Student: The target is a DUF1573 domain-containing protein from Seonamhaeicola sediminis: MRLKILNKIGFFLLILIGCNSDYPEISFSQKIIDIGEIKRDTIIDVSFKFKNIGKEILIIKRITTDCHCTVPKDYVKRIEPNRKGEIKISYHSRGYGYFEQLISVFSNSQKNEELLILKGTVIREN

The starting nanobody, numbered sequentially rather than by an antibody scheme, is: QVQLQESGGGLVQAGGSLRLSCAASGNISSINSMGWYRQAPGKEREFVAAISSGGTTLYADSVKGRFTISRDNAKNTVYLQMNSLKPEDTAVYYCASINGRYWGQGTQVTVSS

Backbone model:
């Protein structure tokens, strides 16, 4: 009976102590960028700027998009604590009207995945 | 082909809550990330919230802290819990794939003062 009680108390204490907070942490200045009105068949480069506000080296593992129109450019994969980085995206406008494109950024941060949105409107101009 | 069906809209007093549901059917393997959008009369459609297949979320600033997006992958359903509703939240709410390929028909949310 004493051993069972001690084990339960020990288990709760381990849970309450929790995990160490020494992780890289990615902090974007903007997660949603509106590039406004653009013409069809235009290539626009857009930058999502961030900082590693954690205490460990941030490693960007991969960047995925849902569309061939939205392509990640070369980026620095390792960002030291308190250093800035950026995710550059090249967007090629193909259709007309309002668009939104999702970008997923995977890293060794505690959250693992960050979502970014690029939006705008493709207009017809004479 | 994917079909998206919203439900849970209605009339609610300011400060109240509603829960929207979006059931996906068909070839759902062609969609990864889902979201909620809204359009008030005379305004452009705006982003409300998004959720990835892995459960990562993103919110518009205007709803952060009041709205919660979630998903049940086993049921192929995405939810929007809307708390502390304001008259300015009045709109038709749409469920959509984030790439804009698939849209529901929308559900009306009306918040009275």

Where do they meet?

Tutor: Mostly on the target's strands, around hydrophobic Ile32, Leu102, Leu115 and Ile117 and acidic Glu100 and Glu113. The binder uses CDR2 and CDR3, plus framework Tyr37 and Phe47. Structures and outcomes here all come from prediction, with nothing measured in a lab. Mutated residues are always the binder's, and their contact partners the target's.

Student: Thr56 hydrogen-bonds to Glu113, and Leu58 touches Lys31, Ile32, Leu115 and Ile117. What do Thr56Val and Leu58Asp do?

Tutor: The variant is expected to be a much weaker binder, with no reliable pose. Losing a hydroxyl and putting charge on a hydrophobic patch may both hurt.

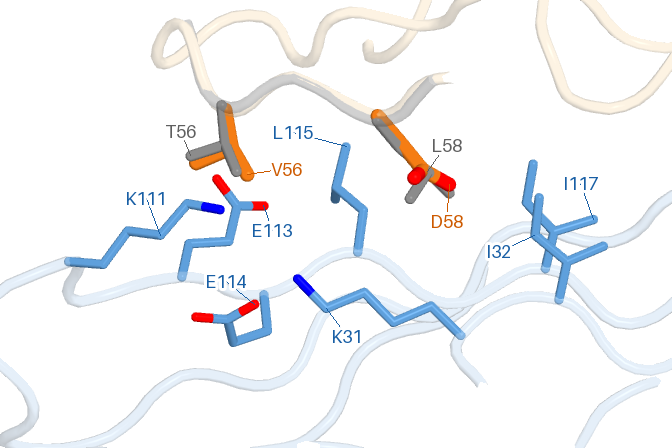
Thr56Val and Leu58Asp on the earlier pose, with old side chains gray, new ones orange, and target residues, including Glu113 and Leu115, blue. Only one of the repeated predictions is pictured each time, with dashes for its possible hydrogen bonds; the text counts only contacts that most of the models share.

Student: Ser52 hydrogen-bonds to Glu113 and touches Leu115. What about Ser52Arg with Leu58Ile?

Tutor: They are predicted to stabilize the complex, making this variant the template for further mutations. Arg52 forms salt bridges with Asp66 and Glu113, hydrogen-bonds to Ser104 and lies against Leu102 and Leu115, while Ile58 adds Leu116. Arginine's reach and charge probably help, though neither mutation is isolated.

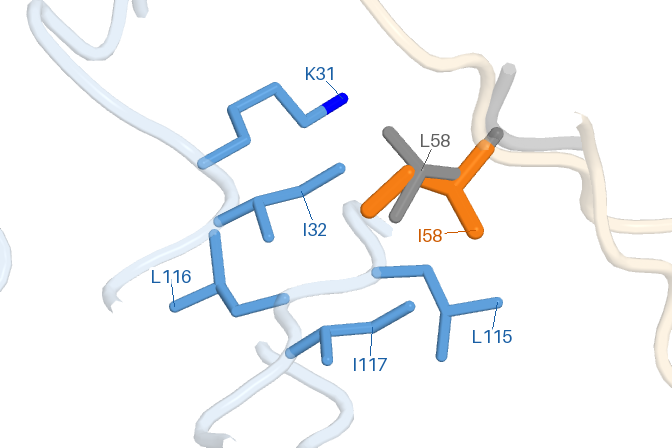
Leu58Ile among target Lys31, Ile32, Leu115, Leu116 and Ile117.

Student: Gly54 has no lasting contact, and Ile98 touches Leu102. How do Gly54Ser and Ile98Val fare?

Tutor: This is expected to be a stronger binder and becomes the template. Val98 retains Leu102, and Ser54 adds a possibly helpful hydrogen bond to Glu113.

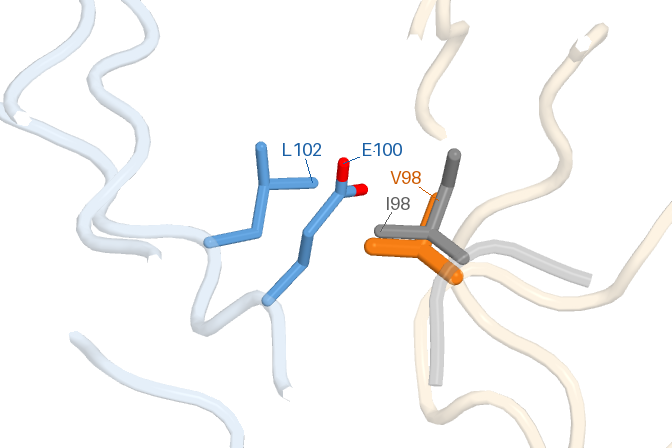
Ile98Val near target Glu100 and Leu102.

Student: Ser54Tyr replaces that serine, and Ile58Ala shortens the residue covering Ile32, Leu115, Leu116 and Ile117. What follows?

Tutor: The pair is predicted to destabilize the complex greatly, leaving the pose uncertain. Alanine may be too small for that patch.

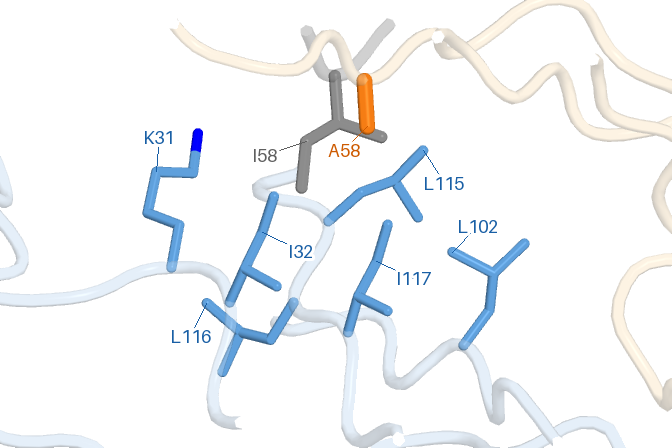
Ile58Ala near target Ile32, Leu115 and Ile117.

Student: And Ile58Thr on the same patch, with Ser33Leu, where serine grazes Leu102?

Tutor: A far weaker binder is expected, without a dependable pose. Threonine's polarity may suit the patch poorly, though Leu33 could contribute.

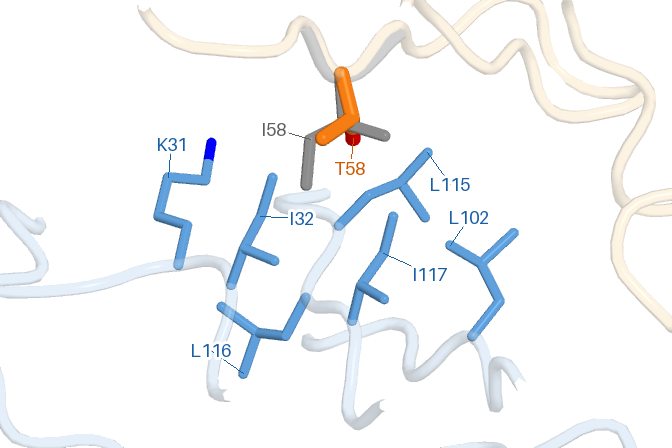
Ile58Thr on the earlier pose, near target Ile32, Leu115 and Ile117.

Student: What if Arg52Phe replaces the salt-bridging arginine, alongside Ile58Pro?

Tutor: They are predicted to destabilize the complex severely. No trustworthy pose emerges, but phenylalanine cannot form salt bridges, and proline may distort the backbone.

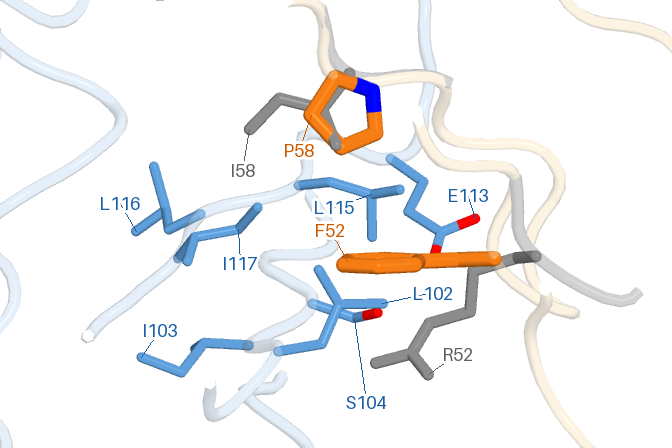
Arg52Phe and Ile58Pro on the earlier pose, near target Glu113 and Leu115.

Student: Ser54 and Thr56 both hydrogen-bond to Glu113. What about Ser54Trp with Thr56Ala?

Tutor: This variant is expected to be a much stronger binder and is the new template. Trp54 both hydrogen-bonds to and rests against Glu113. Ala56 loses its hydrogen bond but still touches Glu113 and Leu115. Better packing may outweigh that loss.

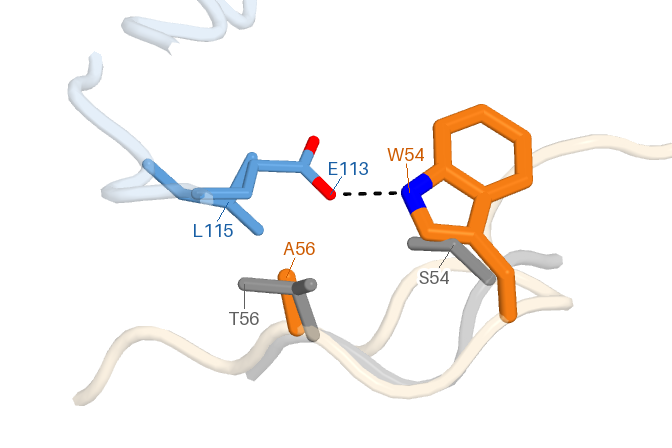
Ser54Trp and Thr56Ala beside target Glu113 and Leu115.

Student: Arg52 still pairs with both acids, and Ile58 covers the hydrophobic patch. What do Arg52Leu and Ile58Gln do?

Tutor: They are predicted to destabilize the complex sharply. In a different pose, Leu52 touches Glu113 and Leu115, and Gln58 keeps only Leu115 and Ile117. Lost salt bridges and packing probably both matter.

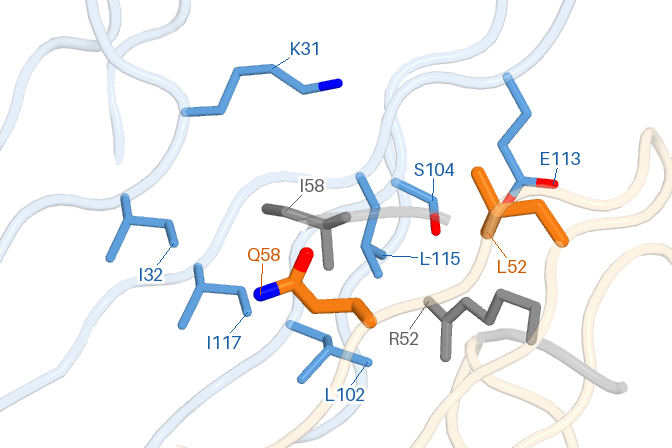
Arg52Leu and Ile58Gln near target Glu113, Leu115 and Ile117.

Student: How about Ile58Phe on that patch, with Val98Glu at the Leu102 contact?

Tutor: Expect a much weaker binder. The pose shifts: Phe58 meets Glu113 and Leu115, Glu98 has no stable partner, and binder Glu44 nears the like-charged target Asp34. The ring may fit poorly, and glutamate is an unlikely match for leucine.

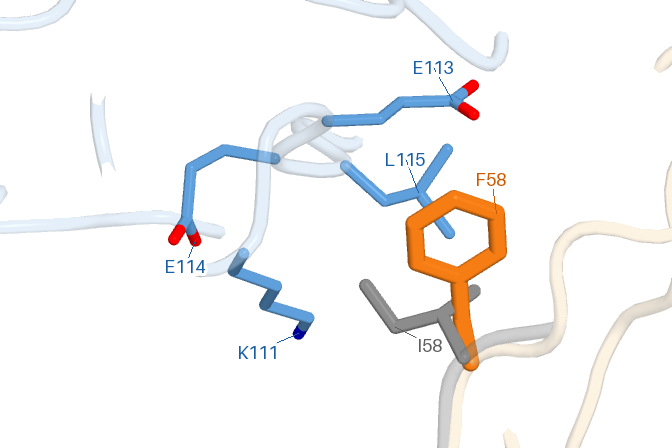
Ile58Phe near target Glu113 and Leu115, with the old binder laid onto the new pose.

Student: Could methionines take over the contacts of Arg52 and Ile58, through Arg52Met and Ile58Met?

Tutor: The result is expected to be a far weaker binder, of uncertain placement. Methionine lacks arginine's charge and isoleucine's branching, and either could matter.

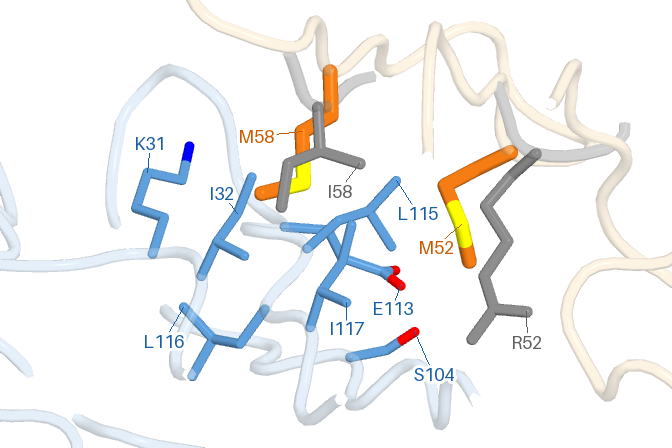
Arg52Met and Ile58Met near target Ile32, Glu113 and Leu115.

Student: Ser33 only brushes Leu102, and Trp54 engages Glu113. What of Ser33Thr with Trp54Arg?

Tutor: These are predicted to stabilize the complex, and both enter the template. Thr33 sits against Leu102, and Arg54 forms a salt bridge with Glu113. The added methyl, the charge or both may help.

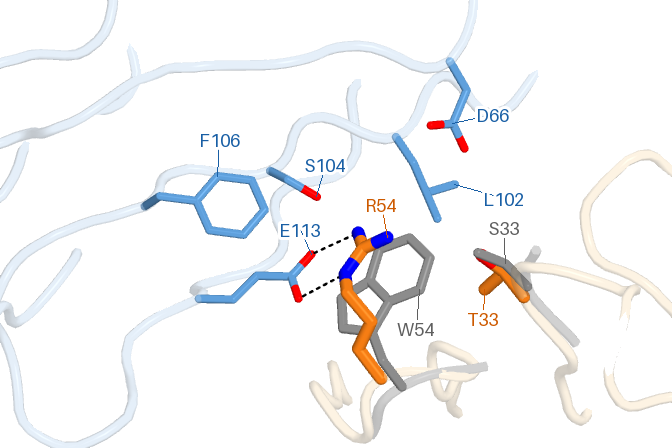
Ser33Thr and Trp54Arg near target Leu102 and Glu113.

Student: Ala56 touches Glu113 and Leu115, as does Arg52. What happens with Arg52Gly and Ala56His?

Tutor: A much weaker binder is expected, with no clear pose. Glycine removes arginine's whole network, and histidine may crowd the site.

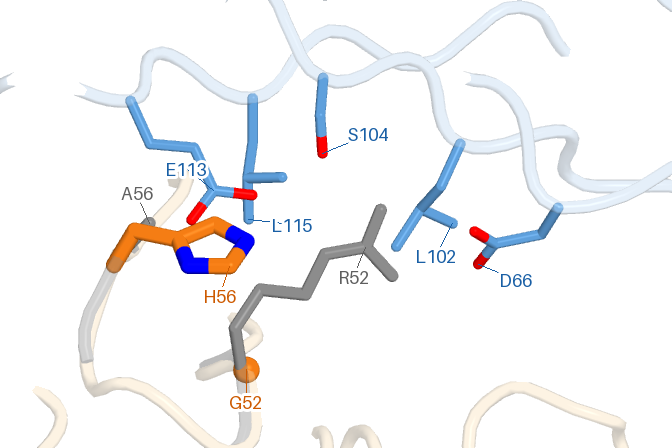
Arg52Gly and Ala56His on the earlier pose, near target Asp66, Glu113 and Leu115.

Student: And Arg52Thr with Ala56Thr, at those same contacts?

Tutor: They are predicted to destabilize the complex greatly. The pose moves, Thr52 has no lasting contact, Thr56 touches only Leu115, and binder Tyr37 loses target Glu100. Earlier templates tolerate Thr56, so losing arginine is the likelier cause.

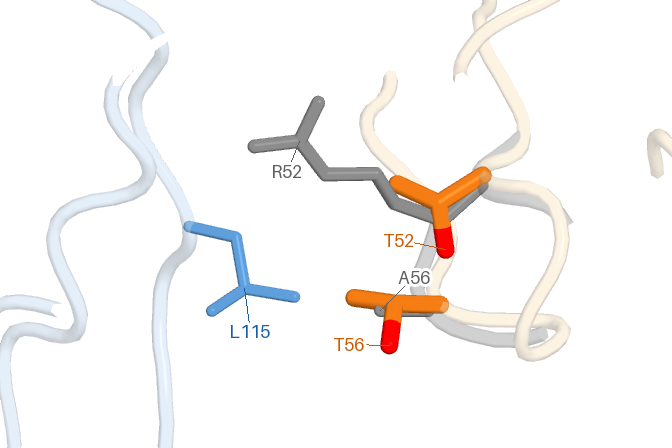
Arg52Thr and Ala56Thr near target Leu115, with the old binder laid onto the new pose.

Student: What about Ala56Leu, beside Glu113 and Leu115, with Val98Thr, beside Leu102?

Tutor: That is expected to be a far weaker binder. The pose is too uncertain to explain why, though bulk at 56 or polarity at 98 is plausible.

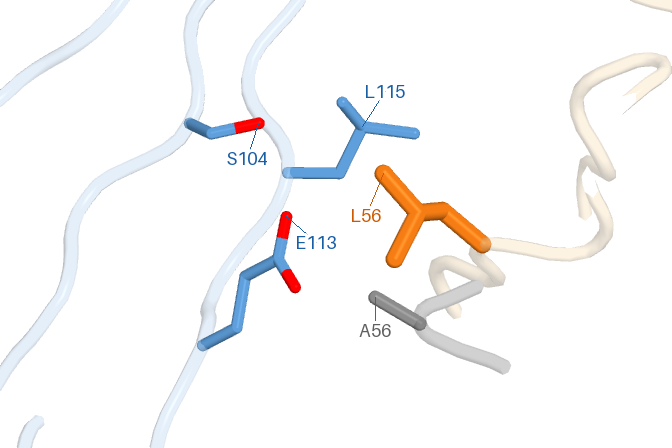
Ala56Leu near target Ser104, Glu113 and Leu115.

Student: Tyr59 just skims Ile32, part of the patch under Ile58. How do Ile58Phe and Tyr59Trp fare?

Tutor: They are predicted to destabilize the complex heavily, with no settled pose. Both Phe58 variants do poorly, suggesting a shape mismatch, though each carries another mutation.

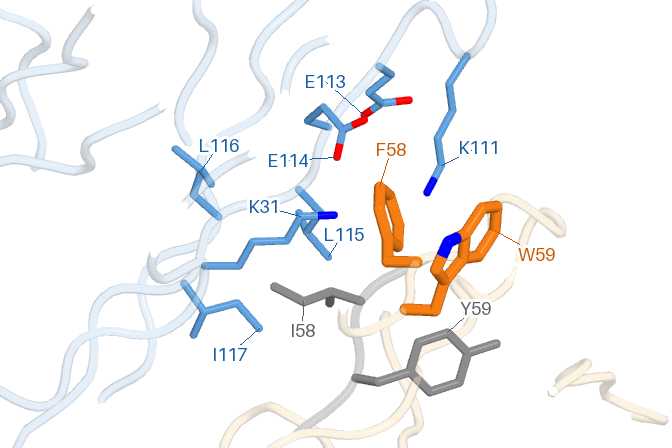
Ile58Phe and Tyr59Trp near target Lys31, Leu115 and Ile117.

Student: Arg52 bridges the acids and, like Val98, touches Leu102. What do Arg52Ser and Val98Asn do?

Tutor: The variant is expected to be a much weaker binder. Ser52 hydrogen-bonds to Glu113 and touches Leu115, while Asn98 merely grazes Asp66. Lost salt bridges and Leu102 packing probably outweigh binder Arg54's new contact with Phe106.

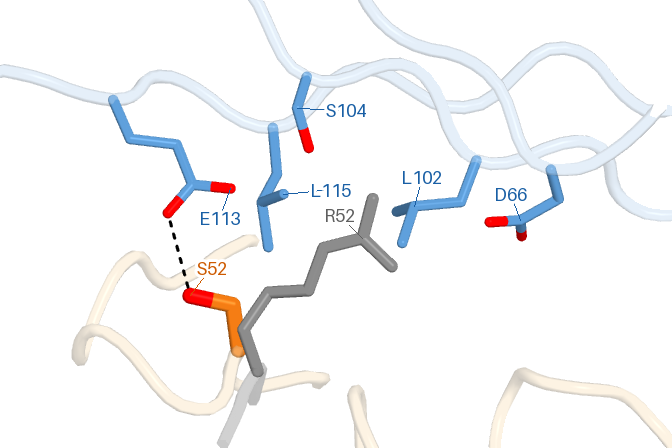
Arg52Ser near target Asp66, Leu102 and Glu113.

Student: And Ile58Glu with Tyr59Thr, where both old residues reach Ile32?

Tutor: They are predicted to destabilize the complex strongly, and the pose is unreliable. As with aspartate, charge at 58 probably suits the hydrophobic patch badly.

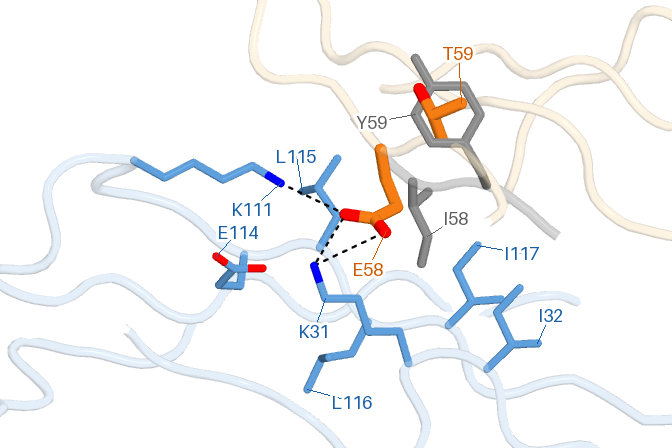
Ile58Glu and Tyr59Thr near target Ile32, Leu115 and Ile117.

Student: Which design comes out best?

Tutor: The template carrying Ser33Thr, Ser52Arg, Gly54Arg, Thr56Ala, Leu58Ile and Ile98Val, expected to be a much stronger binder than the start: QVQLQESGGGLVQAGGSLRLSCAASGNISSINTMGWYRQAPGKEREFVAAIRSRGATIYADSVKGRFTISRDNAKNTVYLQMNSLKPEDTAVYYCASVNGRYWGQGTQVTVSS

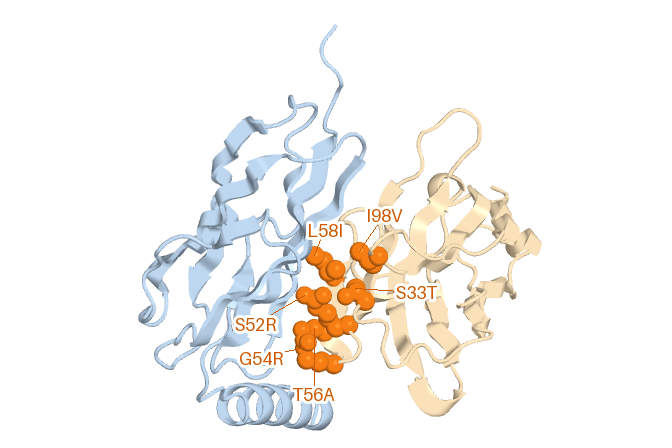
The final complex, with the target pale blue, the binder pale orange and mutated side chains as orange spheres.

Student: So what does this target want from a binder?

Tutor: The predictions favor positive charge facing its acids and compact aliphatic groups on its hydrophobic strands. Binder Arg52 links Asp66, Ser104 and Glu113, while binder Ile58 covers Ile32 and Leu115 through Ile117. Position 54 accepts varied partners for Glu113, with arginine in the best design. Small Ala56 fits against Leu115, Thr33 and Val98 meet Leu102, and framework Tyr37 and Phe47 hold Glu100, with Phe47 also covering Ile32 and Ile117.

Because mutations come in pairs, individual effects remain inferences. Still, the predictions argue against replacing Arg52, against anything tried at 58 beyond isoleucine or leucine, and against bulk at 56 or polarity at 98.